# Antibody variants against a bacterial cupin protein

The target was a bacterial quercetin dioxygenase-like cupin family protein.

Target sequence: MSESATARATVQIDDDQVRVTRWDFPPGTQTGTHTHEYDYVVVPVSPGTLKVKTAGGTADNHLVPGSSYQRSAGSTHNVVNESHTECSFVEIELKRSSE

Starting antibody Fv, with heavy (H:) and light (L:) chains each numbered sequentially: VH: QVQLQQWGAGLLKPSETLSLTCAVYGGSLSGYLWSWIRQPPGKGLEWIGEINHEGYPKYNPSLKSRVTMSVDTSKNQFSLKVSSVTAADTAVYFCARFRVRRQVWDVWGKGTTVTVSS VL: QSVLTQPPSASGTPGQRVSISCSGSSSNIGRNSVWWYQQLPGTAPKLLIFYNDERPSGVPDRFSGSKSGTSASLAISGLRSEDEADYYCAARDSSTESYVFGTGTKVTVL

This is the structural model for those sequences.
Amino acid sequence: MSESATARATVQIDDDQVRVTRWDFPPGTQTGTHTHEYDYVVVPVSPGTLKVKTAGGTADNHLVPGSSYQRSAGSTHNVVNESHTECSFVEIELKRSSE
Amino acid sequence: QVQLQQWGAGLLKPSETLSLTCAVYGGSLSGYLWSWIRQPPGKGLEWIGEINHEGYPKYNPSLKSRVTMSVDTSKNQFSLKVSSVTAADTAVYFCARFRVRRQVWDVWGKGTTVTVSS
Amino acid sequence: QSVLTQPPSASGTPGQRVSISCSGSSSNIGRNSVWWYQQLPGTAPKLLIFYNDERPSGVPDRFSGSKSGTSASLAISGLRSEDEADYYCAARDSSTESYVFGTGTKVTVL
């Protein structure tokens, strides 16, 4: 009963170096809890605030278009749009990390 | 160096639950993914699933309905259960460490032979 | 269920070159790197090649890998009796978000 609708994921590139996915979050949608297998870069394409839910709590992630950031592989979280506006970002997974 | 020691019952009847445990020595559970991989007699390898130190699993879709993995951080162990076993589950079961940055299984247990009788 | 296809066997005499093919699909080898594992009888697999063609420390350079399209290949040059083993390719499958292994190739040294 408590399952929110899933945000829309569109894979744009998927080769042995990168996977590029556009994420669109209509109001009330979420990724679901997941663990990242790769280091990744997030490129916001619209403004908005998403909730990032982890075992350690919930944090706000304020999306600023074009203001990219990187996250390490191995993290587990659920990204939720609790706002009334749709927001979007592009996720670039790096399949070959430098040591 | 990191070593994996695994154990569990090796002889089961159909419909029973397979239960295996893998202990990690000389290293931490955190920072890695922990896998179970099986090999039926005379056949190739099959990935069963993986789990992180926080207990979040990911399973092979073909087995997902019957598989449960768990982690016990106080014992530095992770475990596999496969419910409703049949002869098709007869295999050598390996636990393995998955090195996320290299995308490889770099440390393996010695394997546990599991036989499901008729 | 996706599986990577390998020839069931390959053979050579000492000093020869043996090649093992690995055939997959666009959802696995076509989009992801290929690993190769060596398995000696009664033992766990050992990593031989990762990222298509890279060798971990301690693996001799007579082992080499390559990938083209949805297929990969492992070559063993200067074949030695200790190379007699089973060899498996592996890759991530993007459509299932899981891992697939090859059917395995038994290499025999004649």

All structures and binding outcomes here were predicted computationally, and none was measured experimentally.

## 1. H:Q103R

In CDR-H3, H:Q103 hydrogen-bonded to the backbone of target E37 and packed against target Y38. Arginine here was computed to be neutral and was not kept. It preserved the packing but lost the hydrogen bond. Elsewhere, two salt bridges disappeared, a repulsion eased and H:R102 gained a hydrogen bond, so gains and losses may have cancelled.

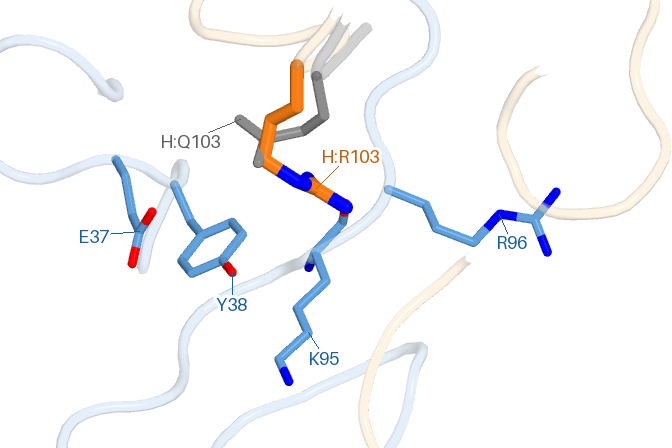
H:Q103R near target E37 and Y38, with the old side chain gray, the new one orange and target residues blue. Each close-up shows one of several predicted models, with close polar atoms joined by dashes; the discussion ignores those that don't recur across predictions.

## 2. H:R101K + L:E97T

H:R101 formed a salt bridge with target D39 and lay against target S97, while L:E97 in CDR-L3 paired with target R19. Expected affinity stayed about level, and the starting design remained in place. Lysine retained the bridge and leaned on target E99, whereas threonine made no lasting contact. The bridge to R19 therefore looked dispensable, unless lysine compensated for it.

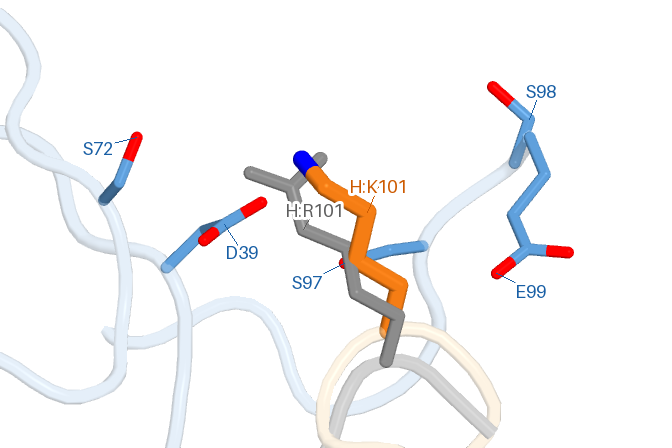
H:R101K beside target D39, S97 and E99.

## 3. L:Y51D

The ring of L:Y51, in CDR-L2, rested against target loop residue R96. Aspartate was computed to be strongly unfavorable and was dropped. The antibody could no longer be placed reliably on the target. Although a carboxylate can pair with arginine, it apparently could not replace the broad aromatic surface.

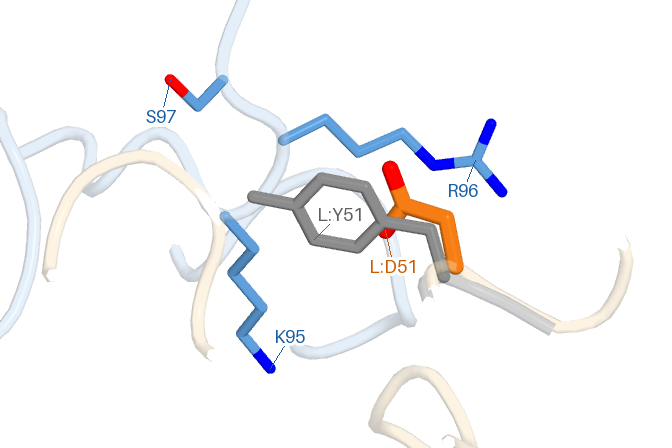
L:Y51D with target K95, R96 and S97.

## 4. L:Y51N

This candidate exchanged the same tyrosine, the packing partner of target R96, for uncharged asparagine. It was expected to reduce affinity sharply and was discarded, again without a dependable binding geometry. Since both small polar residues fared badly, the missing ring was a likelier cause than aspartate's charge.

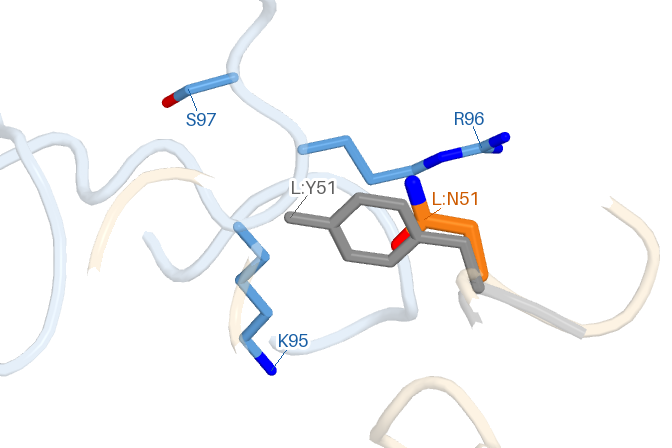
L:Y51N alongside target K95, R96 and S97.

## 5. L:Y99R

L:Y99, in CDR-L3, had no persistent contact with the target. Its mutation to arginine was computed to be favorable, giving a new best design so far. The arginine only grazed target E37, and the bridge between L:E97 and target R19 was lost. These contacts did not explain the gain, which might have reflected either removal of the tyrosine or a more suitable neighbor for the acidic E37.

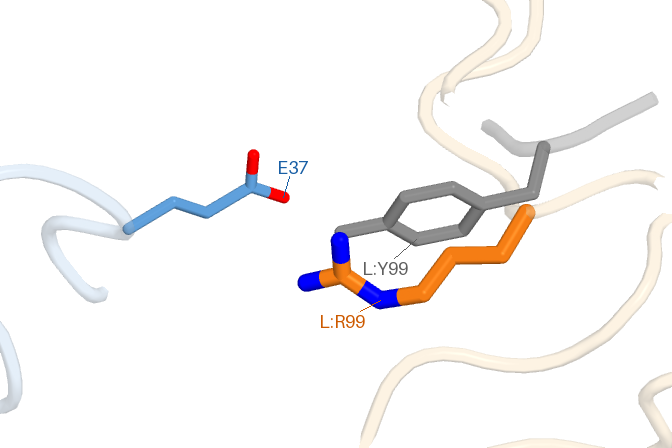
L:Y99R and target E37.

## 6. H:V100L

H:V100, in CDR-H3, sat against target A73. Leucine, one carbon larger, was expected to enhance affinity and was carried forward. It packed against both A73 and E37 of the target, suggesting that its longer reach filled space between two loops. H:N52 also gained a hydrogen bond to target T35 and L:D53 a salt bridge to target R96, while H:R101 lost its packing against target S97.

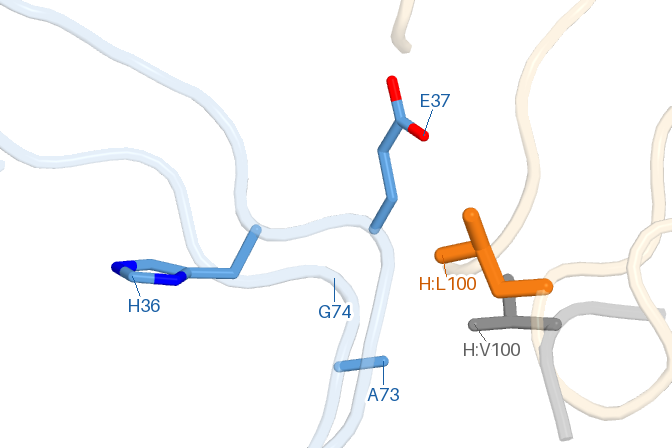
H:V100L among target H36, E37, A73 and G74.

## 7. H:E50S + L:E54R

H:E50 in CDR-H2 lay close to another acid, target E37, while L:E54 in CDR-L2 formed a salt bridge with target R96. Together the mutations were computed to be favorable, and both entered the best design so far.

Serine made no stable contact, but the repulsion was gone and H:L33 now packed against target E37. L:R54 faced target R96 with a like charge. L:D53 and L:R31 lost salt bridges and H:N52 its bond to target T35, while H:R101 and L:R31 gained hydrogen bonds. Relief around E37 plausibly outweighed the costs, although neither mutation was tested alone.

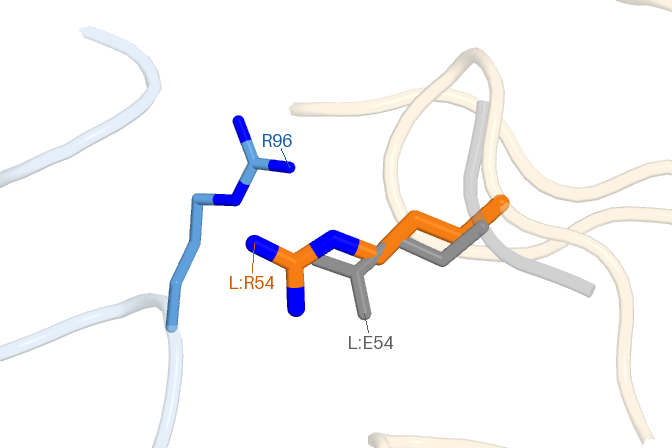
L:E54R next to target R96.

## 8. H:E54L + H:R101Y

H:E54, in CDR-H2, only brushed target A55 and T76. H:R101 by now paired with target E99 and hydrogen-bonded through its backbone to target S97. This candidate was expected to reduce affinity greatly and was rejected. No trustworthy arrangement of the complex emerged. Losing a positive charge near target acids was one possible cause, but the leucine could also have been responsible.

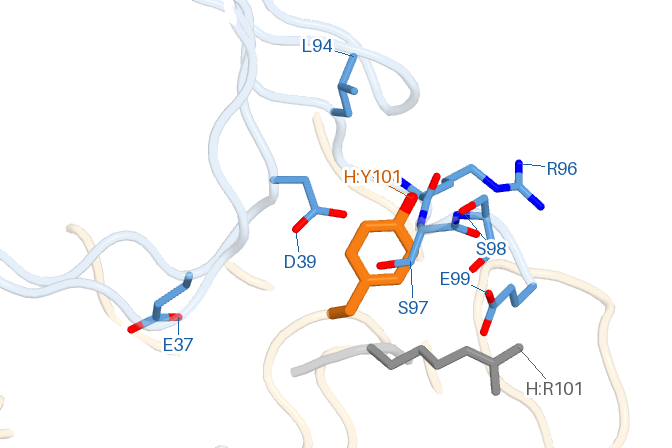
H:R101Y laid onto the earlier design's pose, with target D39, S97 and E99.

## 9. H:L100I

H:L100, which packed against target E37 and A73, was changed to its isomer isoleucine. The swap was computed to be unfavorable, so leucine stayed. Isoleucine touched the same two residues, but neighboring H:R101 lost its backbone hydrogen bond to target S97. Like valine, isoleucine branches next to the backbone, a shape that may have suited this loop less well.

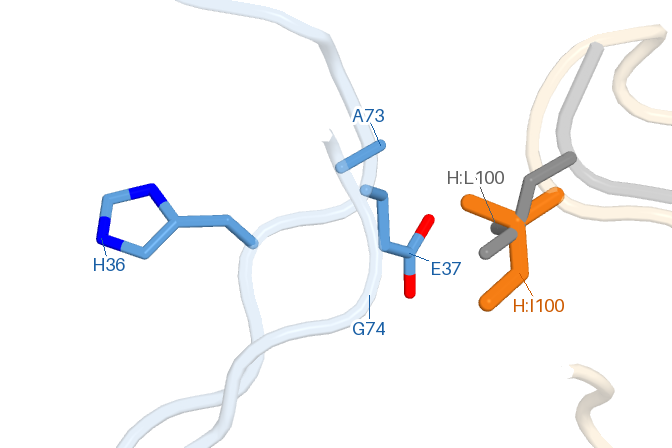
L-to-I mutation H:L100I with target H36, E37, A73 and G74.

## 10. L:S33R + L:R54G

L:S33 in CDR-L1 made only glancing contact with target D16, and L:R54 sat near target R96. The pair was expected to reduce affinity and was set aside. Glycine had no lasting contact. L:R33 hydrogen-bonded to the D16 backbone but pressed against the positive R96, and L:N52 lost its hydrogen bond to D16. Charge crowding may have been the problem, though glycine's flexibility could have contributed.

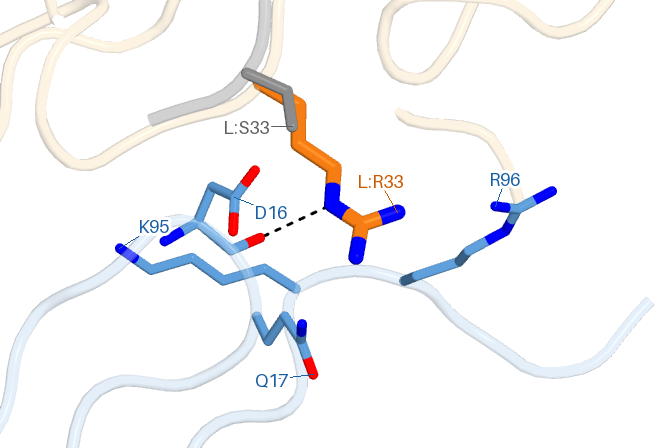
L:S33R amid target D16, Q17, K95 and R96.

## 11. L:N52D

The amide of L:N52, in CDR-L2, hydrogen-bonded to target D16. Aspartate left computed affinity essentially unchanged and was not adopted. It formed a salt bridge with target R96 but also brought negative charge close to D16, so attraction and repulsion probably offset each other.

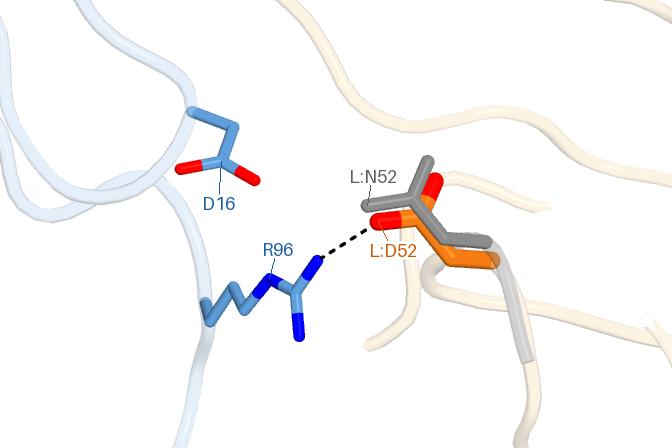
L:N52D with target D16 and R96.

## 12. L:E97K

This mutation reversed the charge of L:E97, the salt-bridge partner of target R19. The result was computed to be unfavorable, and glutamate was retained. Lysine found no steady partner, H:L33 lost contact with target E37, and L:R92 lost its hydrogen bond and packing with target Y38. Because threonine had been tolerated in candidate 2, the penalty probably came from the positive charge and disturbed neighbors more than from the missing bridge.

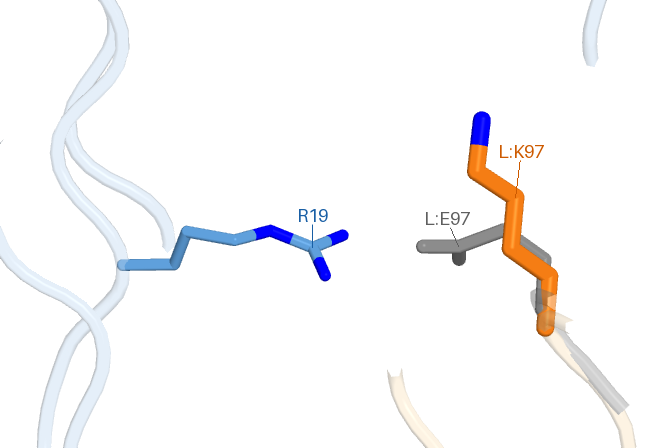
L:E97K and target R19.

## 13. H:G55E + L:R99H

H:G55 in CDR-H2 had no regular target contact, whereas L:R99 had by now settled into a salt bridge with target E37. The combination was computed to be about neutral, leaving the best design so far unchanged. Neither new side chain engaged the target consistently. H:N52 regained its hydrogen bond to target T35, and L:R92 no longer sat close to target R19. The L:R99 bridge thus seemed either minor or compensated.

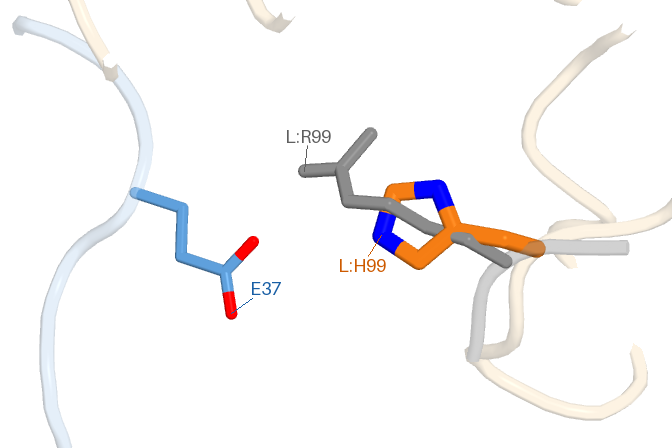
L:R99H shown with target E37.

## 14. H:Y56W

H:Y56, in CDR-H2, lay across target T33 and T76. With tryptophan, no appreciable change in affinity was expected, and tyrosine stayed. The larger ring covered the same two threonines, suggesting that either aromatic residue supplied enough surface.

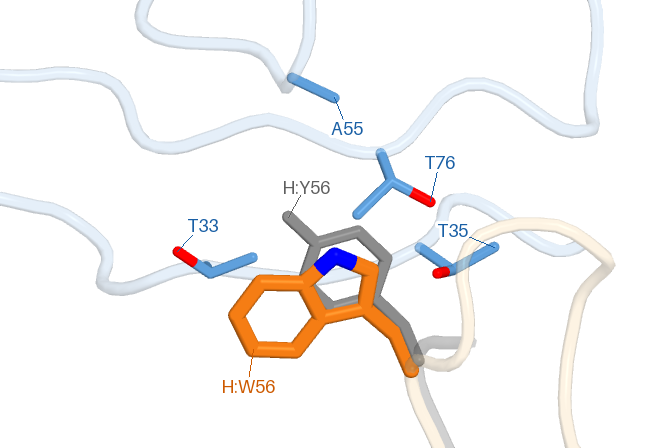
H:Y56W near target T33, T35, A55 and T76.

## 15. H:R101K

Lysine was now tried alone at H:R101, which bridged to target E99 and used its backbone to bond to target S97. The mutation was computed to be neutral and was not retained. Lysine kept the backbone bond, packed against E99 and paired with target D39. With two acids within reach, either basic side chain apparently served.

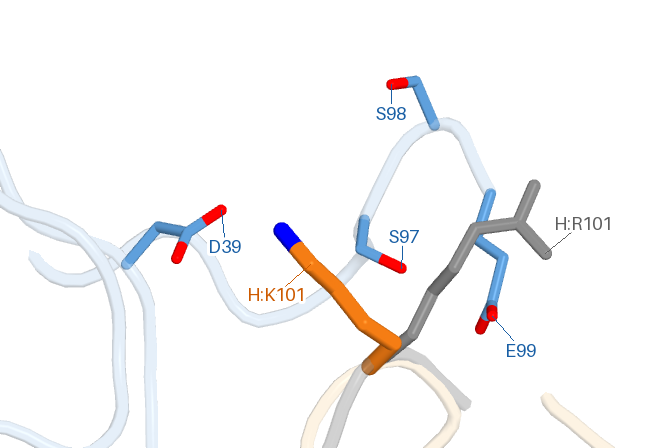
H:R101K among target D39, S97, S98 and E99.

## 16. L:R92F

L:R92, in CDR-L3, formed a salt bridge with target E37 and both hydrogen-bonded to and packed against target Y38, although it lay near the like-charged target R19. Phenylalanine was expected to reduce affinity severely and was rejected. Its ring merely skimmed R19 and Y38. Losing the arginine's polar bonds and packing presumably cost far more than removing the repulsion returned.

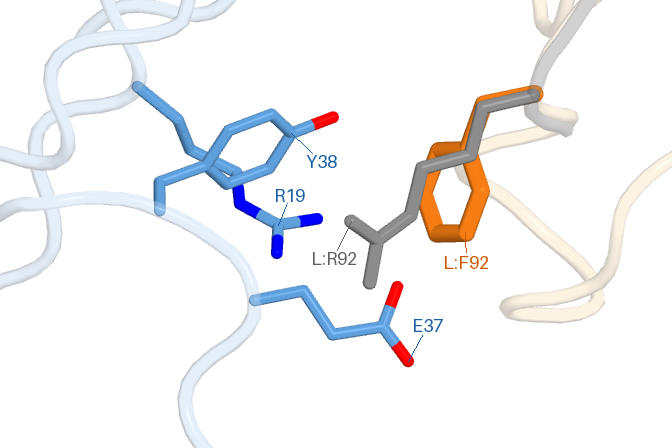
L:R92F with target R19, E37 and Y38.

## The final design and what the target favors

Candidate 7 was the best overall, carrying H:E50S + H:V100L + L:E54R + L:Y99R. It was computed to be far more favorable than the start, with moderate confidence in the predicted interface.

Final sequence: VH: QVQLQQWGAGLLKPSETLSLTCAVYGGSLSGYLWSWIRQPPGKGLEWIGSINHEGYPKYNPSLKSRVTMSVDTSKNQFSLKVSSVTAADTAVYFCARFRLRRQVWDVWGKGTTVTVSS VL: QSVLTQPPSASGTPGQRVSISCSGSSSNIGRNSVWWYQQLPGTAPKLLIFYNDRRPSGVPDRFSGSKSGTSASLAISGLRSEDEADYYCAARDSSTESRVFGTGTKVTVL

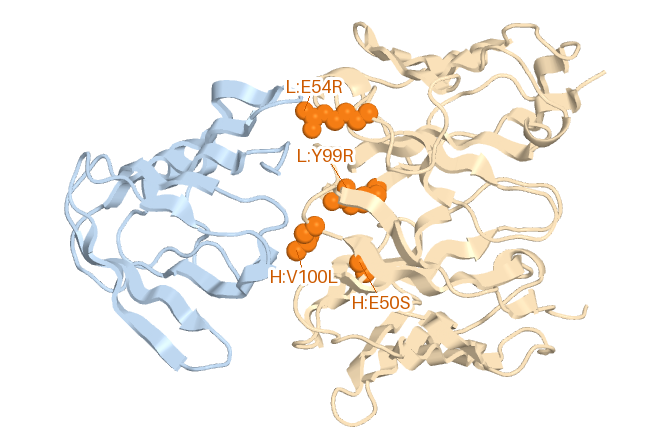
The whole final complex, with the target pale blue, the binder pale orange and side chains that differ from the start as orange spheres.

The predictions favored a binder built around target loop residues E37 and Y38. L:R92, H:K58 and L:R99 supplied positive charge to E37, with L:R92 appearing critical and L:R99 replaceable. H:L33 added packing, and H:Q103 held the loop's backbone. Leucine was preferred at H:100, and the best design had a small neutral residue at H:50.

Around target K95 to E99, the predictions favored tyrosine at L:51 and accepted either arginine or lysine at H:101. L:R31, L:N52 and L:K67 provided polar contacts to target D14 or D16, and either tyrosine or tryptophan at H:56 covered target T33 and T76.

The computed results argued against small polar residues at L:51, phenylalanine at L:92, beta-branched residues at H:100 and lysine at L:97. Less certainly, because those mutations came in pairs, they also argued against an acid at H:50, arginine at L:33 and loss of the positive charge at H:101.